Scientist: The target is an inorganic diphosphatase from Myxococcota, possibly just one domain. Our binder is a nanobody, and both chains are numbered sequentially, without antibody numbering.

Target: MDRRVEVVVEVPRFSPVKRGPSGAVEFISPLPAPFNYGSIPGTLAEDGEPRDVLLLGPRLPRGARGSGLVLGVVRFLDAGVPDPKVIAGERLGAFDRAQLEAFFHVYALAKRLAGRRPTRYEGFVAARDFAHIDALRL

Starting binder: EVQLVESGGGLVQPGGSLRLSCTASGMTYPIYAMGWYRQAPGNQRELAATIYNSGNTIYADSVKGRFTISRDKNTVYLQMNSLKPEDTAVYYCHLYLKLSILYSLHYWGQGTQVTVSS

Modelled complex:
């Protein structure tokens, strides 16, 4: 099922800095990501907030409204807690997939070196192969 | 240094009740969520209940209607009613600090044994 979503960008591609609503710096990332990330307005995740999403494609500024197709989910284990990441974009080409996998492998290694175990990248599941897409609450 | 201090476990007969508590200290970031995971012998650790800073709560299907999670500042409570032998497990306090979508910190308590047996 092809589902297009709107994304409000919170952290632009390659940006190390996350800012809050006031513009104040909330966090500086040690590993800037090769994708934009933010949330899908009008959705409701487990925490009662809009669903988090990683948006492939060109860098978008903070606050921009991008769009993309739900491409699938990165499976990630973070200190024993499943932490799946929804991926959106126009397509997941070989270069995009390689960048995404490299990022999450390095990210997992960094967390393991900081003592946060077990932590690992567990693969990408395409949207067409995800039996319970409704669990994403898109 | 982040520390989690758990209490409230023990042995109880089926149908009985227990109240777990866990207090977190030493955080440099606001608490995003706290909760309880459990692990029975031979099984994987599984979520029992989580409460988010928004007040939203999530329960495993196996405990809905019997367990109630609540939080007061840095202390999370799990009220466990109508306990069954299947609830026997080590219960681990879980602390979740979320710095960004990609950068989360998870901390685990030492675990407290809950045994439901005749």

What is the site like?

Colleague: The binder's CDR3 loop reaches an aromatic pocket flanked by charged residues, while CDR1 and CDR2 meet an acidic loop. All structures and outcomes here come from computation, not experiment.

Scientist: We begin with L99I, S104D and H106K. Binder L99 touches target F27, S104's backbone bonds to target K111, and H106 rests on target D78, A79 and V81. Is predicted binding increased, decreased or unchanged?

Colleague: Greatly decreased. No reliable pose emerges, so contacts cannot explain why.

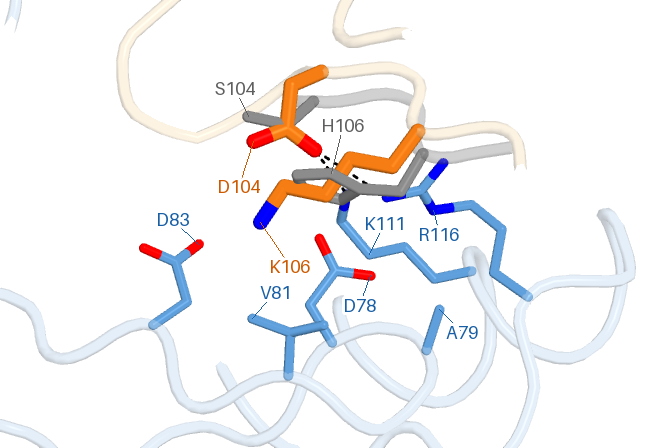
S104D and H106K near target D78, V81 and K111, with old side chains gray, new ones orange and target residues blue. Dashes in these pictures mark polar contacts in a single prediction; the text goes by what most predictions agree on, which may be fewer bonds.

Scientist: Do Y32S and Y103S bring stronger predicted binding? Binder Y32 hydrogen-bonds to target D47; Y103 lies against target F27, S29 and Y107, bonding to S29 and L31's backbone.

Colleague: No, it weakens sharply. S32 loses steady contact and S103 keeps only target F27. Serine probably cannot span the space these rings fill.

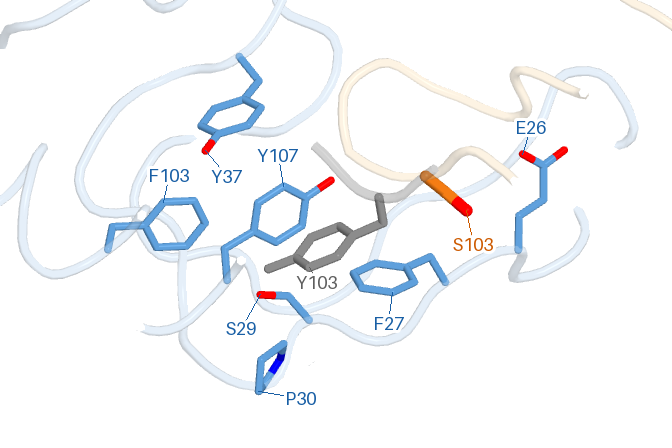
Y103S near target F27, S29 and Y107.

Scientist: Are N56T, K98R and L99S a predicted downgrade? Binder N56 bonds to target E46's backbone, K98 pairs with target D52, and L99 touches target F27.

Colleague: Yes, a downgrade. T56 disengages and S99 leaves target F27. R98 forms salt bridges with target D52 and D83, but nearby target K85 may repel it.

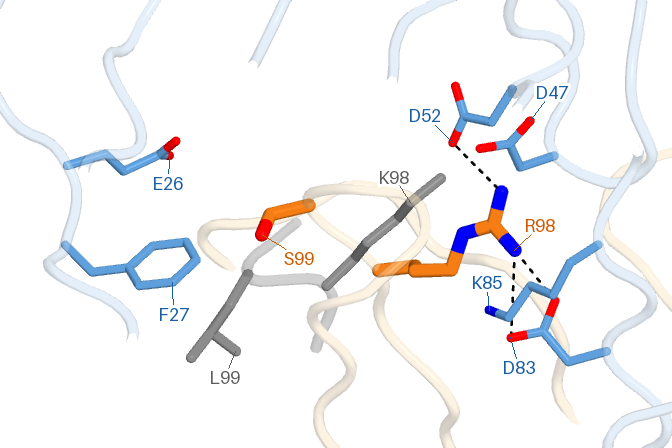
K98R and L99S near target F27, D52, D83 and K85.

Scientist: Binder Y52 touches target D47, and L102 sits among target F35, Y37, L54, F103 and F104. Is modelled binding better with Y52D and L102Y?

Colleague: No, far worse, with no trustworthy pose. Aspartate might be repelled by the acidic loop, or tyrosine might crowd the pocket.

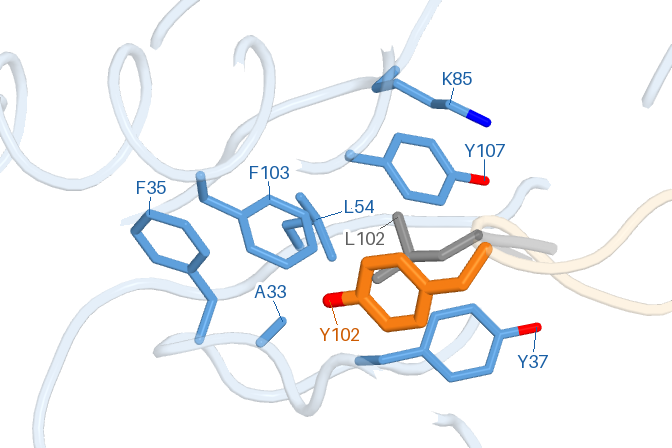
L102Y near target F35, Y37, L54 and F103.

Scientist: Are Y52N and N56V likely to strengthen binding? The old residues both touch target D47, and N56 bonds to target E46's backbone.

Colleague: No, they probably weaken it. N52 only grazes target V81, and V56 makes no lasting contact. Their hold on the acidic loop seems lost.

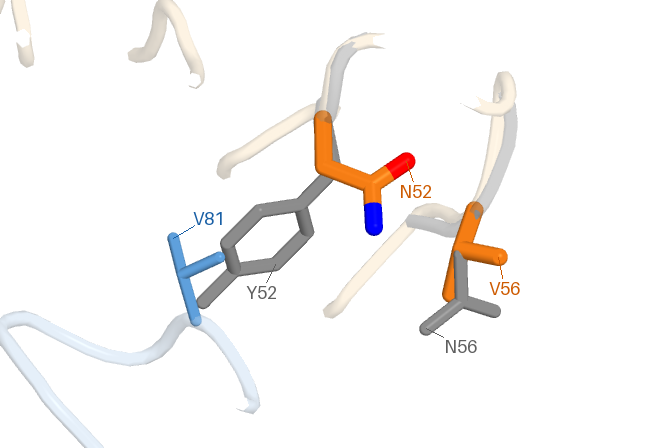
Y52N and N56V near target V81, with the old binder laid onto the new pose.

Scientist: What's the computed verdict on Y32W, S104Q and Y107R? Binder Y32 bonds to target D47, S104's backbone to target K111, and binder Y107 has no steady partner.

Colleague: Unfavourable, with weaker binding. W32 adds contact with target E49 and Q104 bonds to target D83, but R107 approaches target R116. Repulsion may outweigh those gains.

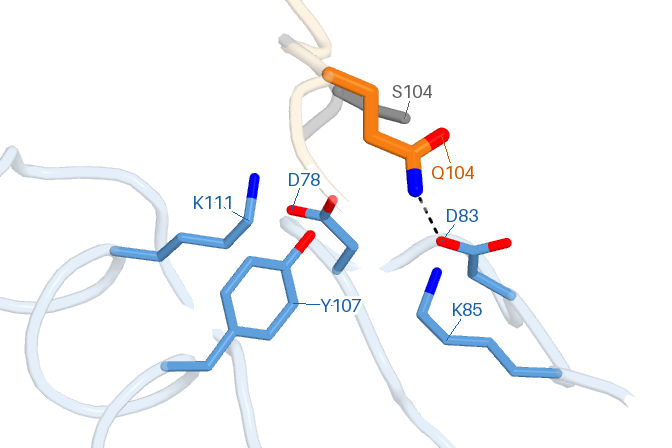
S104Q near target D83 and K111.

Scientist: Take Y52F and N56R, again replacing residues that touch target D47 and, for N56, E46. How would you classify predicted binding?

Colleague: Increased, so this becomes the working design. F52 lies against target E46 and V81, while R56 forms a salt bridge with E46. The retained ring and complementary charge may both help.

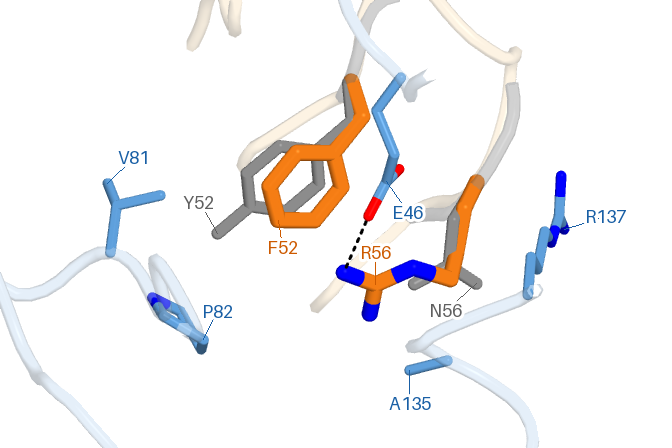
Y52F and N56R near target E46 and V81, with the old binder laid onto the new pose.

Scientist: Binder Y32 now touches target E46, D47 and D83 and bonds to P82's backbone. H106 bonds to target D78 and touches A79 and R116. Do Y32H and H106N strengthen modelled binding?

Colleague: No, it falls steeply. H32 keeps only target D47, and N106 only target A79. Both smaller side chains seem to lose their hydrogen bonds in this pose.

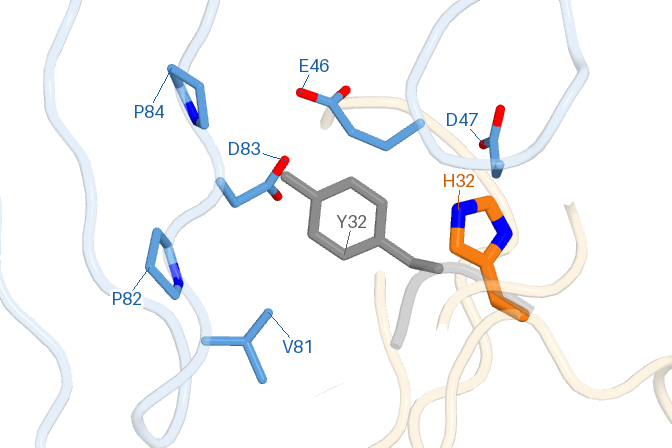
Y32H near target E46, D47, P82 and D83.

Scientist: Should R56N with Y107L count as a predicted downgrade? Binder R56 pairs with target E46, while binder Y107 still lacks a steady contact.

Colleague: Yes, a downgrade. Neither replacement holds the target. Losing the salt bridge plausibly matters in this arrangement.

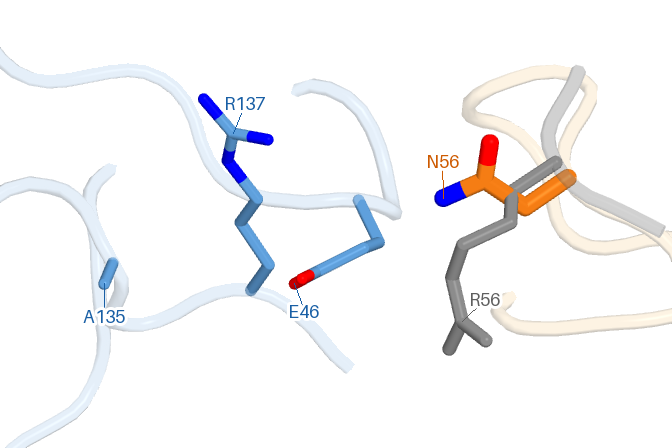
R56N near target E46.

Scientist: Is predicted binding better with Y32H, Y96K and I101S? Binder Y32 spans the acidic loop, Y96 bonds to target D78 and D83, and I101 touches target Y37, D52, V53, L54 and K85.

Colleague: Yes, better, and all three carry forward. The pose shifts: H32 bonds to target D47, K96 has no steady partner, and S101 bonds to target E10 and G38's backbone. A small hydroxyl may suit this polar spot, though the step doesn't isolate it.

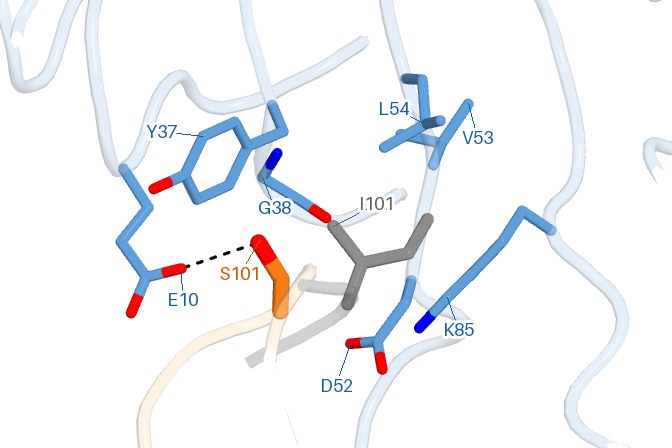
I101S near target E10, G38 and D52.

Scientist: Binder R56 now bonds to target E46's backbone. H106 touches target D78 and V81, with a backbone bond to R116. Are R56N and H106N likely to strengthen binding?

Colleague: Yes, likely, and both join the working design. N56 keeps the backbone bond, while N106 adds bonds to target D78's side chain and backbone. Each appeared in a losing step earlier, so their value probably depends on the pose and accompanying changes.

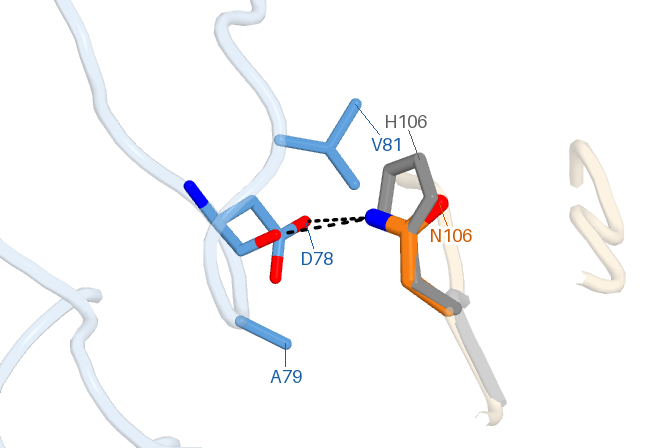
H106N near target D78, A79 and V81.

Scientist: What's the predicted verdict on H32Y and L102I? Binder H32 bonds to target D47, and L102 fills the aromatic pocket.

Colleague: Strongly unfavourable. Y32 touches target D47 without the hydrogen bond, and I102 loses target F104. Leucine's shape may fit the pocket better, but either change could be responsible.

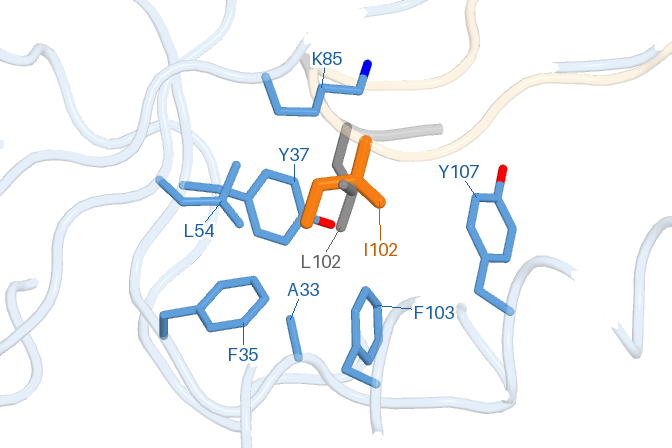
L102I near target F35, Y37, L54 and F103.

Scientist: Classify the modelled effect of S54E, L99V and Y103F. Binder S54 bonds to target D47's backbone, L99 contacts target K18 and F27, and Y103 bonds to target S29 and L31.

Colleague: Binding is greatly decreased, and no dependable pose remains. Adding an acid beside target D47 and removing the tyrosine hydroxyl are both plausible causes.

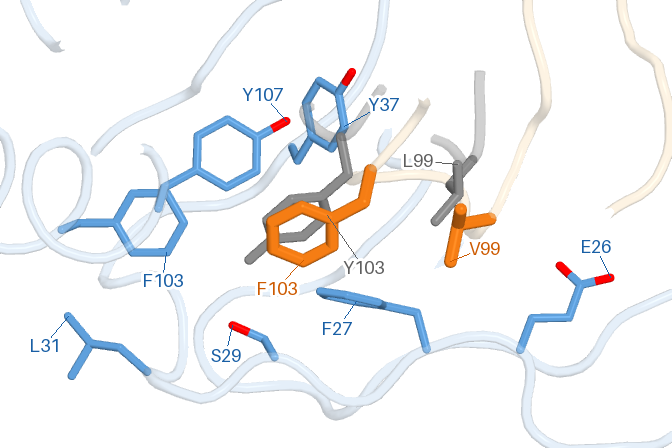
Y103F and L99V near target F27, S29 and L31.

Scientist: Do S100P and N106H bring stronger predicted binding? Binder S100 touches target K18, and N106 bonds to target D78.

Colleague: No, much weaker. P100 loses contact, and H106 touches target D78 without bonding. Neighbouring S101 also releases target E10, suggesting that proline distorts the loop.

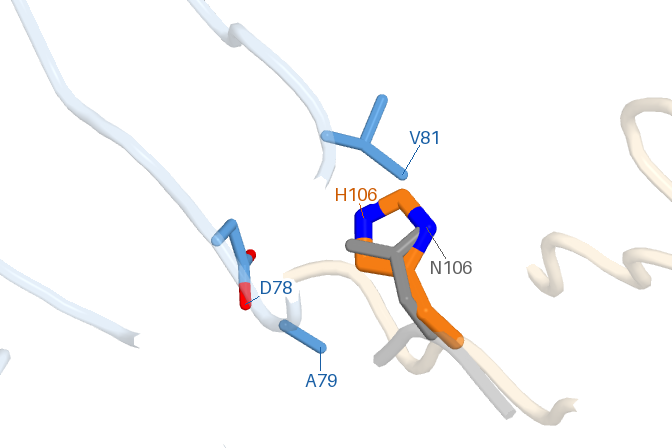
N106H near target D78, A79 and V81.

Scientist: Are L97E, L99P and L102F a computed downgrade? Binder L97 has no steady partner, L99 touches target F27 and bonds through its backbone to K18, and L102 occupies the pocket.

Colleague: Yes, a downgrade. E97 stays unengaged, and P99 loses the backbone bond. F102 reaches additional target residues, K85 and Y107, but S101 loses target G38. The bulkier ring or the proline may displace the loop.

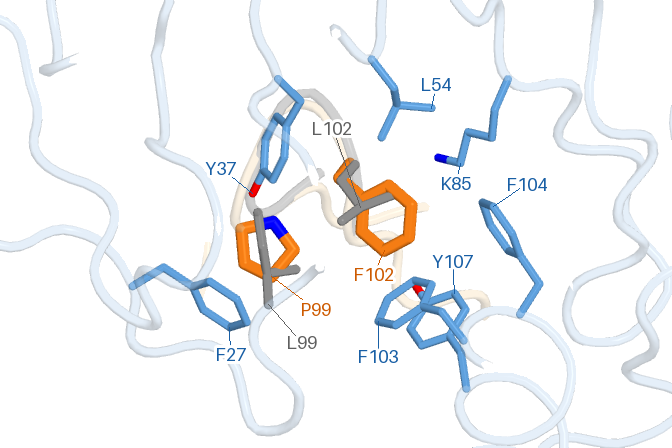
L102F and L99P near target F27, Y37, K85 and F103.

Scientist: Is modelled binding better with N56R, L102F and Y103F? Binder N56 bonds to target E46's backbone, L102 fills the pocket, and Y103 bonds to target S29 and L31.

Colleague: No, far worse. R56 keeps its bond, but F102 loses target L54 and F104, and the binder's F103 retains only target F27. The missing hydroxyl and extra bulk probably unseat the loop's tip.

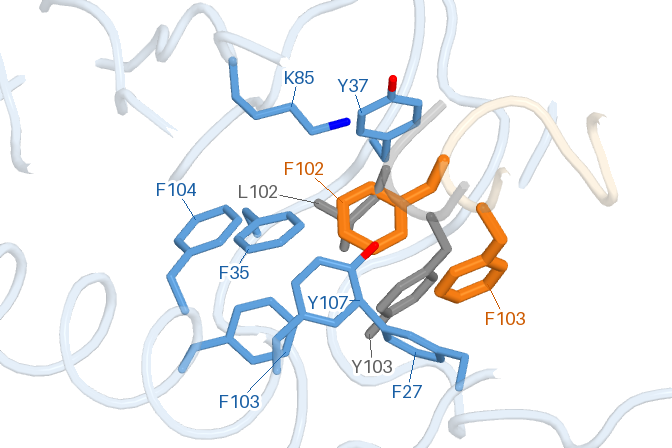
L102F and Y103F near target F27, F35, Y37 and Y107.

Scientist: Are F52G and N56S likely to strengthen binding? Binder F52 lies against target E46 and D47, and N56 bonds to E46's backbone.

Colleague: No, they probably weaken it greatly. G52 only brushes the acidic loop, S56 touches target G48 instead, and binder S54 loses its bond to target D47. The ring may help position CDR2.

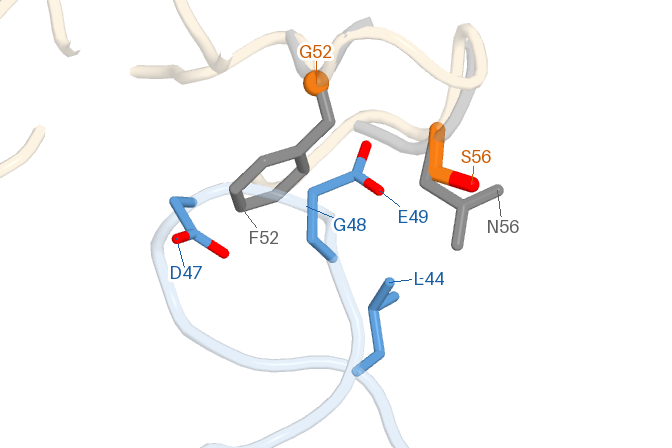
N56S and F52G near target D47, G48 and E49, with the old binder laid onto the new pose.

Scientist: Which design is best overall?

Colleague: The one carrying Y32H, Y52F, Y96K, I101S and H106N, with position 56 back to asparagine. Its modelled interface is confident, and its predicted binding is far better than at the start.

Final binder: EVQLVESGGGLVQPGGSLRLSCTASGMTYPIHAMGWYRQAPGNQRELAATIFNSGNTIYADSVKGRFTISRDKNTVYLQMNSLKPEDTAVYYCHLKLKLSSLYSLNYWGQGTQVTVSS

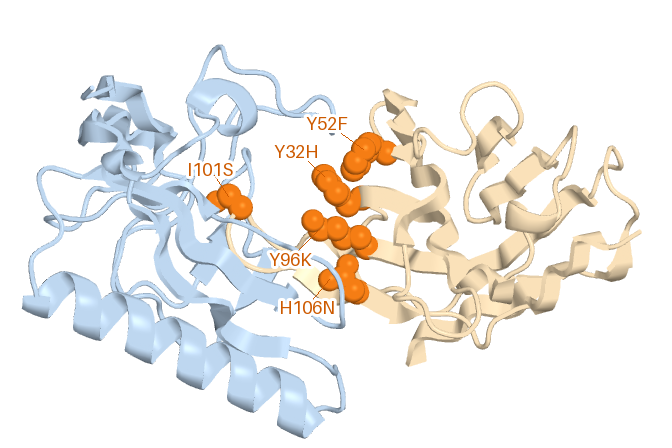
The final complex, with the target pale blue, the binder pale orange and side chains differing from the start as orange spheres.

Scientist: What does this target want from a binder?

Colleague: The predictions favour a hydrophobic CDR3 tip with polar supports. Binder L102 fills the aromatic pocket, Y103 supplies a ring and hydroxyl beside target F27 and S29, and L99 rests on F27. Around them, small polar S101 bonds to target E10 and G38, positive K98 pairs with target D52, and N106's amide bonds to target D78.

At the target's E46 and D47, they favour a ring at binder position 52 and hydrogen-bonding partners at 32, 54 and 56. The best choices at 32, 56 and 106 appear to depend on context.

They disfavour replacing binder L102 or Y103, shrinking 52, putting acids at 52 or 54, proline at 99 or 100, and arginine beside target R116. These changes all came in combinations, so each warning remains an inference.